# Side-chain swaps at a nanobody interface with IraM

The starting design was a 122-residue nanobody (VHH) that sat against strands and adjoining loops of the anti-adapter protein IraM from Enterobacteriaceae. Every structure and outcome described here reflects a computed view of the interface rather than a laboratory measurement.

Target sequence: MKWKVIDSLVSPSTGTVFSCVISARNLKLVLWYEASLFLKAGDELTTSDLGFFINGRKNEIALCNVSAFNAQLWKTMREKSDCPGNGIGSPKICSNPAPCKLKTCPFGLNKASGPV

Starting nanobody sequence: EVQLVESGGGLVQPGGSLRLSCAASGFIFSWFFMSWVRQAPGKGLEWVADISNTGSRTYYVDSVKGRFTISRDNAKKSLYLQMNSLRAEDTAVYYCARGAGRFSGEISAEHRGQGTLVTVSS

Residues were numbered sequentially along each chain, not by an antibody scheme. In CDR1, binder Trp31 and Phe33 formed backbone hydrogen bonds with the backbone of target Leu63, while binder Phe32 lay against target Leu63 and Val66. In CDR2, Asn53 hydrogen-bonded to the backbone of target Ile61, and Arg57 formed a salt bridge with target Glu34. In CDR3, Ala100 paired backbone to backbone with target Cys64, and Phe103 rested on target Thr14, Thr16 and Trp32.

All swaps were made in the binder. Each design was built from and compared with the baseline, meaning the best design up to that point.

## The target strand around Leu63 and neighbouring Glu34

The first design had tyrosine in place of Phe33, whose ring had touched target Glu34, Ala62 and Cys64. Predicted binding with this swap improved, and the design became the baseline. Tyr33 no longer touched Cys64, but it kept the other contacts and added a hydrogen bond to Glu34. The hydroxyl probably gave the target carboxylate a polar partner while the ring continued to cover Ala62.

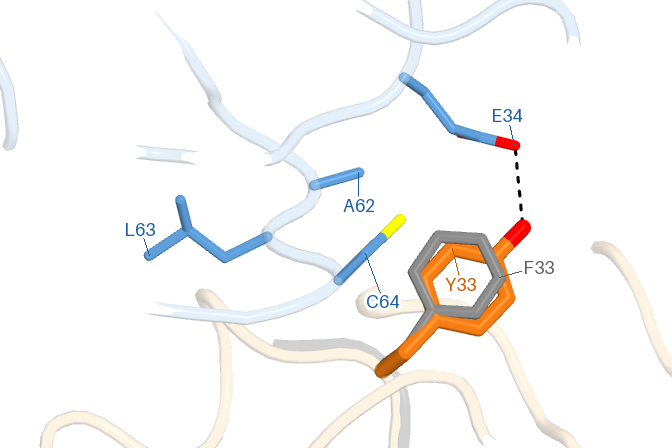
Tyrosine (orange) in place of Phe33 (gray), with target Glu34, Ala62, Leu63 and Cys64 in blue. Throughout, dashed lines are the polar contacts of just the one model drawn; the discussion ignores those that don't recur across predictions.

The next design combined tyrosine in place of Phe32, arginine in place of Asn53 and asparagine in place of Phe103. On the target, the old residues had respectively contacted Leu63 and Val66; Ile61 and Ala62; and Thr14, Thr16 and Trp32. With these swaps made, binding was expected to be far poorer, and the baseline stood. The nanobody could not be placed reliably, and the cost could not be divided among the three loops.

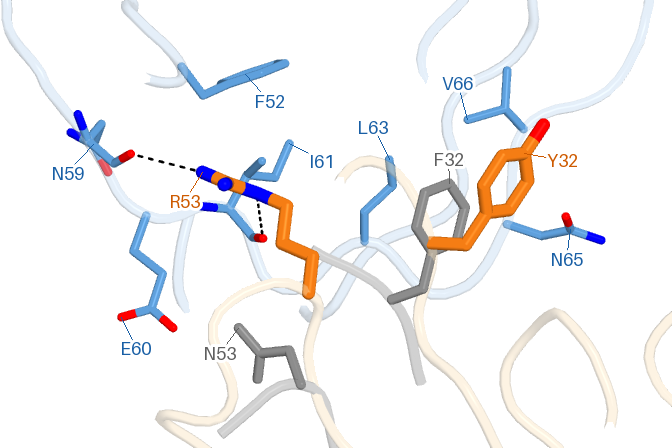
Arginine in place of Asn53 and tyrosine in place of Phe32, near target Glu60, Ile61, Leu63 and Val66.

Proline was then put in place of Ala100, which had lain against target Cys64 and hydrogen-bonded to its backbone. Computationally, this binder bound far less favorably than the baseline and was set aside. No dependable binding geometry emerged. Proline lacks an amide hydrogen, so it may have removed a backbone bond that this particular baseline relied on.

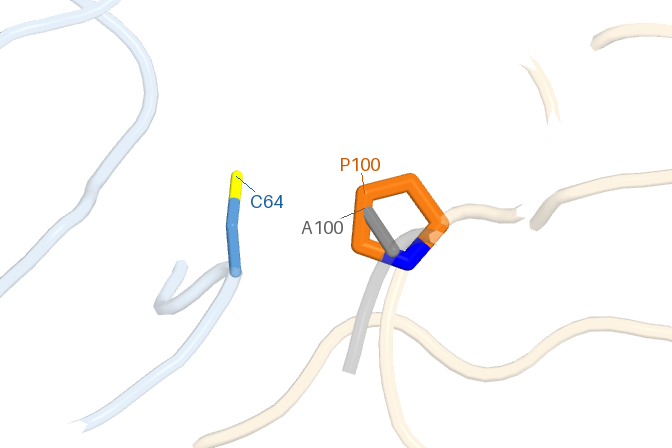
Proline in place of Ala100, beside target Cys64.

Another design carried tyrosine in place of Trp31, threonine in place of Tyr33 and leucine in place of Ala100. Trp31 had covered target Thr47, Phe52, Ile61 and Leu63, Tyr33 had engaged target Glu34 and Ala62, and Ala100 had met target Cys64. Modelled binding with these swaps worsened sharply, and none was kept. The binder's position was too uncertain to read contacts from, and no single swap could be blamed.

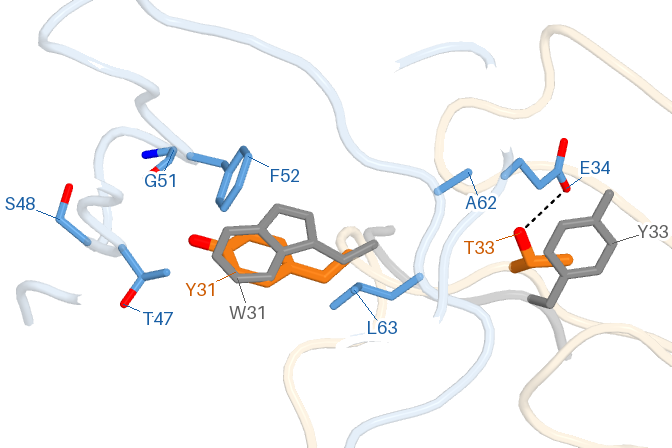
Tyrosine in place of Trp31 and threonine in place of Tyr33, with target Glu34, Thr47, Phe52 and Leu63.

Methionine was tried in place of Tyr33, which had touched target Ala62 and hydrogen-bonded to target Glu34. With this swap, binding was predicted to be poorer, so tyrosine stayed. Met33 still touched both residues and kept the backbone bond to target Leu63, but it made no hydrogen bond to Glu34. Binder Tyr59 gained a hydrogen bond and binder Arg102 a salt bridge to that glutamate, while binder Trp31 lost contact with target Ile61. The new partners apparently did not make up for a ring and hydroxyl at position 33.

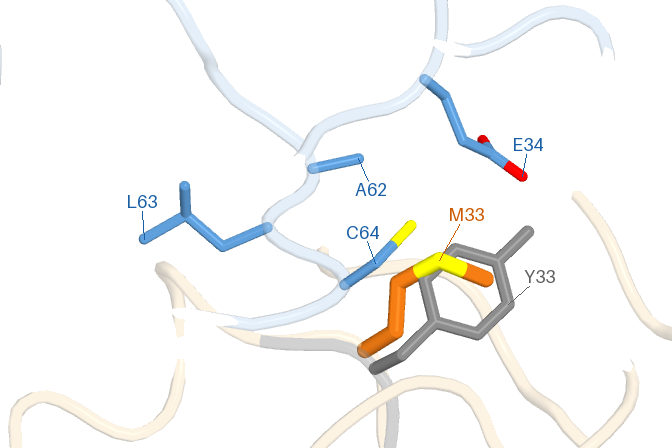
Methionine in place of Tyr33, with target Glu34, Ala62, Leu63 and Cys64.

## The target surfaces at Phe52 and Cys64

Asparagine was put in place of Trp31, whose indole had spanned target Thr47, Phe52, Ile61 and Leu63. In the computation, this binder bound much less favorably than the baseline and was dropped. Asn31 retained only the Ile61 contact and the backbone bond to Leu63. Binder Tyr33 picked up target Cys64, but binder Asn53 lost its bond to target Ile61 and binder Phe103 lost target Thr16. A small polar amide probably could not cover this largely hydrophobic patch.

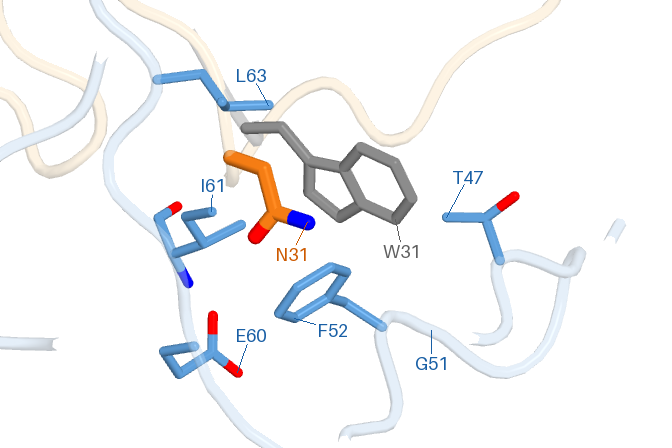
Asparagine in place of Trp31, with target Thr47, Phe52, Ile61 and Leu63.

The following design had phenylalanine in place of Ala100, the small CDR3 residue against target Cys64. Predicted binding with this swap worsened greatly, and alanine remained. Phe100 preserved both the packing and the backbone bond at Cys64 and also reached target Trp32, while binder Phe103 lost target Thr16. The added ring may have crowded Phe103, although the contacts alone did not explain so large a drop.

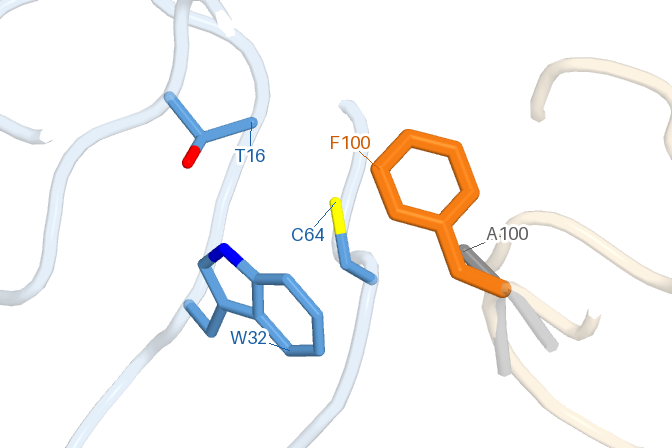
Phenylalanine in place of Ala100, with target Thr16, Trp32 and Cys64.

Threonine in place of Ile28, tyrosine in place of Trp31 and proline in place of Ala100 were then combined. Ile28 had made no consistent contact, Trp31 had covered the patch around target Phe52, and Ala100 had paired with target Cys64. With these swaps made, binding was expected to be better, and all three passed into the new baseline.

Thr28 likewise found no steady partner. Tyr31 kept the tryptophan's contacts and added a hydrogen bond to the backbone of target Gly51, while Pro100 lay on Cys64 without the backbone bond. Target Asn65 gained packing from binder Phe32 and a hydrogen bond from binder Arg98. Proline alone had fared badly, so its effect seemed to depend on the accompanying swaps, with the new bonds perhaps offsetting the lost one.

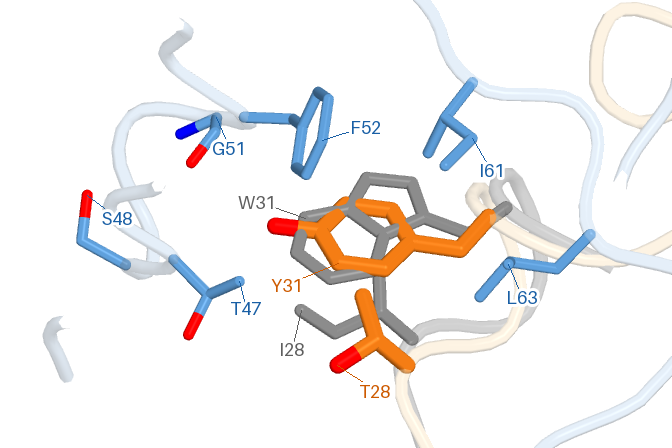
Tyrosine in place of Trp31 and threonine in place of Ile28, with target Thr47, Gly51, Phe52 and Leu63.

Phenylalanine was next put in place of Ser30, a CDR1 residue with no persistent target contact. Computationally, this binder bound more favorably than the baseline and replaced it. Phe30 lay against target Asp49 and Gly51, and binder Tyr31 gained packing on Gly51 and a hydrogen bond to the backbone of target Ser48. Glycine leaves the backbone accessible to a flat ring, which probably extended the interface and helped seat the adjacent tyrosine.

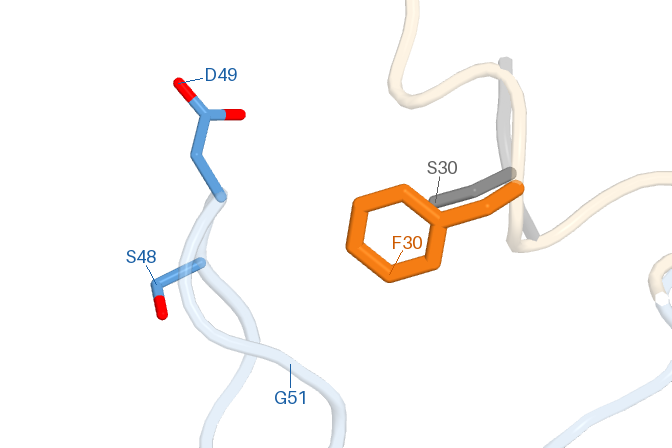
Phenylalanine in place of Ser30, with target Ser48, Asp49 and Gly51.

## Polar contacts at target Glu34, Glu60 and Asn65

Threonine was tried alone in place of Tyr33, which had rested on target Glu34 and Ala62 and hydrogen-bonded to the former. Modelled binding with this swap worsened, and tyrosine was retained. Thr33 still hydrogen-bonded to Glu34 and the target Leu63 backbone, and binder Asn53 gained packing on target Ile61, but the packing made by the ring was gone. Together with the phenylalanine and methionine results, this suggested that the site rewarded packing and a hydrogen bond from the same side chain.

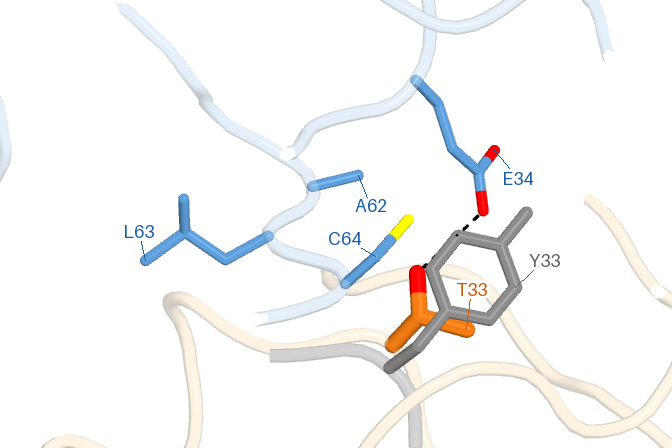
Threonine in place of Tyr33, with target Glu34, Ala62, Leu63 and Cys64.

A further design had tryptophan in place of Tyr31, serine in place of Thr54 and asparagine in place of Pro100. Tyr31 had covered the target's Phe52 patch and bonded to its Ser48 and Gly51 backbones, Thr54 in CDR2 had only grazed target Glu60, and Pro100 had touched target Cys64. With these swaps, binding was predicted to be far poorer, and the baseline was unchanged. No trustworthy arrangement of the complex was obtained, leaving the cause unresolved.

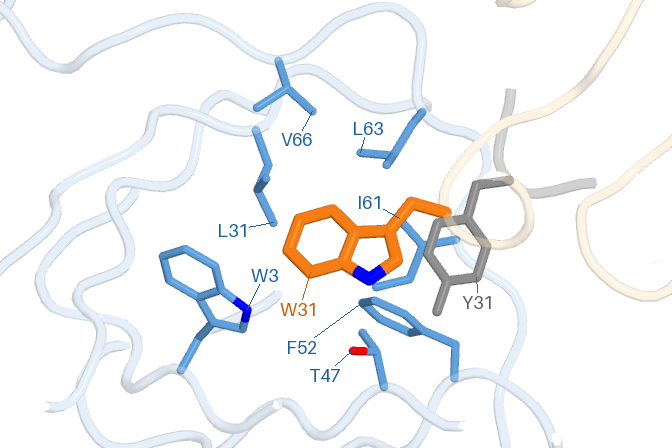
Tryptophan in place of Tyr31, with target Thr47, Phe52, Ile61 and Leu63.

Arginine in place of Phe30, glutamate in place of Arg98 and tyrosine in place of Pro100 came next. The old residues had respectively contacted target Asp49 and Gly51, target Asn65 and target Cys64. As modelled, this binder bound far less favorably than the baseline and was discarded. Its placement was uncertain. Loss of the Phe30 ring, charge reversal at position 98 and bulk at position 100 were all plausible causes, but none was isolated.

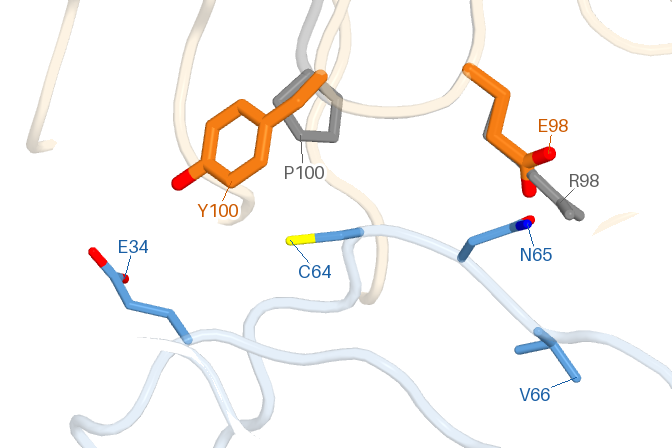
Tyrosine in place of Pro100 and glutamate in place of Arg98, overlaid on the earlier design's pose with target Glu34, Cys64, Asn65 and Val66.

## The aromatic contacts of CDR3 and CDR1

Tyrosine was put in place of Phe103, which had rested on target Thr14, Thr16 and Trp32. Predicted binding with this swap worsened, so phenylalanine stayed. Tyr103 touched the same residues, and the contacts therefore offered no clear explanation. Its hydroxyl gained no hydrogen bond to the target and may have shed water without compensation.

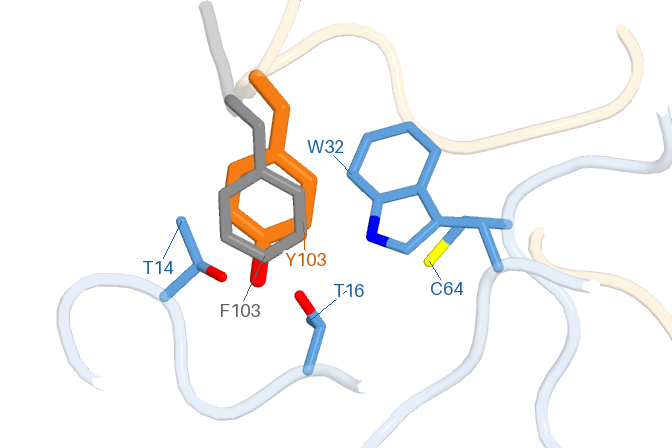
Tyrosine in place of Phe103, with target Thr14, Thr16 and Trp32.

Another design joined tryptophan in place of Tyr31, lysine in place of Arg57 and asparagine in place of Gly99. Tyr31 had occupied the target's Phe52 patch, Arg57 had formed the salt bridge to target Glu34, and Gly99 had lightly brushed target Cys64. With these swaps made, binding was expected to be much poorer, and they were not carried forward. The complex took on no well-defined geometry. A shorter cation or the loss of glycine's flexibility could have contributed, as could the change of ring.

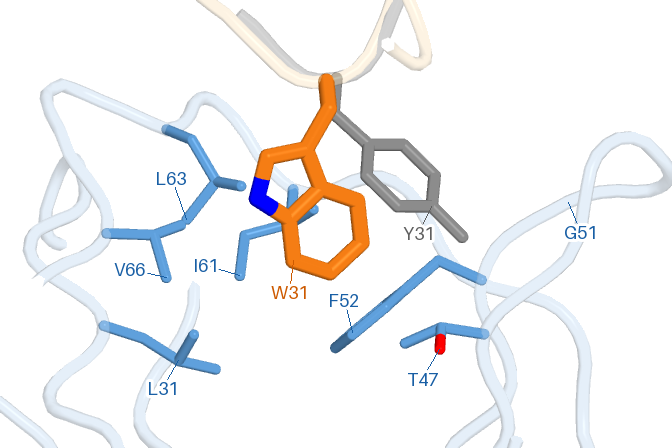
Tryptophan in place of Tyr31, superimposed on the earlier design's pose with target Thr47, Gly51, Phe52 and Leu63.

Tryptophan was then tried alone in place of Tyr31, which had touched target Thr47, Gly51, Phe52, Ile61 and Leu63 and bonded to the Ser48, Gly51 and Leu63 backbones. Computationally, this binder bound less favorably than the baseline, and tyrosine was kept. Trp31 preserved the bonds to Ser48 and Leu63 and leaned on Ser48, and binder Thr54 settled against target Glu60. However, the Gly51 hydrogen bond and the packing on Gly51 and Ile61 were lost. Tyrosine probably suited the site better because it both covered the hydrophobic surface and reached the Gly51 backbone.

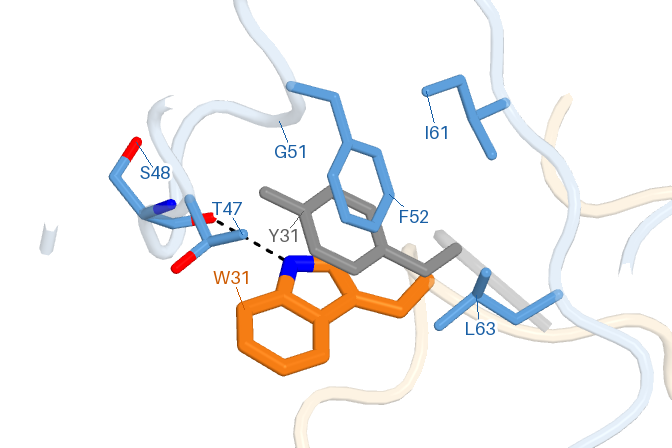
Tryptophan in place of Tyr31, with target Ser48, Gly51, Phe52 and Ile61.

Serine in place of Phe30, phenylalanine in place of Tyr31 and glycine in place of Phe103 were also combined. Phe30 had lain on target Asp49 and Gly51, Tyr31 on the target's Phe52 patch, and Phe103 on target Thr14, Thr16 and Trp32. Modelled binding with these swaps worsened severely, and the baseline stood. No contacts could be assigned with confidence. Removing two rings and the tyrosine hydroxyl presumably weakened the hold of CDR1 and CDR3, in unknown proportions.

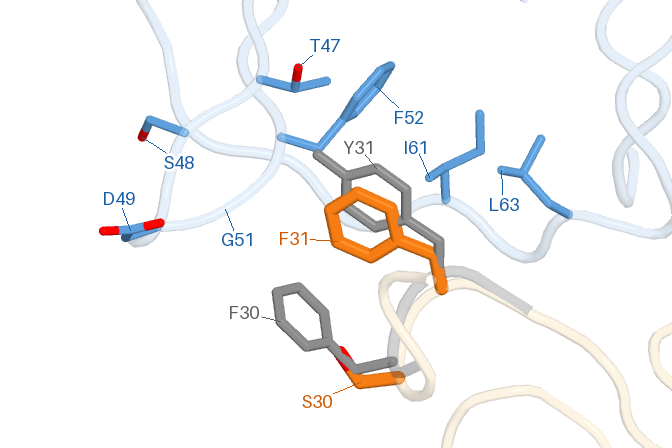
Phenylalanine in place of Tyr31 and serine in place of Phe30, with target Ser48, Asp49, Gly51 and Phe52.

## The interface as a whole

The best design overall carried threonine in place of Ile28, phenylalanine in place of Ser30, tyrosine in place of both Trp31 and Phe33, and proline in place of Ala100. It was predicted to bind far better than the starting nanobody, and its interface was modelled with confidence.

Final nanobody sequence: EVQLVESGGGLVQPGGSLRLSCAASGFTFFYFYMSWVRQAPGKGLEWVADISNTGSRTYYVDSVKGRFTISRDNAKKSLYLQMNSLRAEDTAVYYCARGPGRFSGEISAEHRGQGTLVTVSS

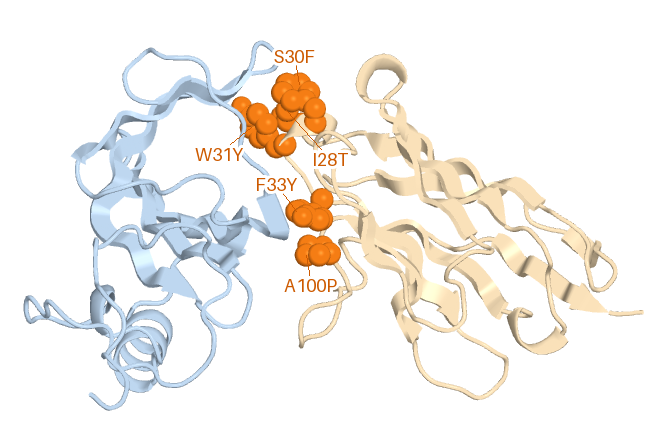
The whole final complex, with IraM in pale blue, the nanobody in pale orange and the side chains that differ from the start as orange spheres.

The predictions favored a binder that paired its CDR1 backbone with target Leu63 and surrounded that pairing with aromatic side chains. These were phenylalanine at position 30 over target Asp49 and Gly51, tyrosine at 31 on the target's Phe52 patch, phenylalanine at 32 on target Leu63, Asn65 and Val66, and tyrosine at 33 against target Glu34. Tyrosine was preferred where it gained a hydrogen bond, whereas phenylalanine was preferred at binder position 103, beside target Trp32. Binder Asn53, Arg57 and Arg98 supplied polar contacts to target Ile61, Glu34 and Asn65, although none was varied alone.

The predictions disfavored a small polar residue at binder position 31, loss of the ring at 33, an added hydroxyl at 103 and a bulky side chain at 100. That position favored a compact residue against target Cys64, with proline accepted only in designs that also carried Thr28 and an accompanying change in CDR1 at position 30 or 31.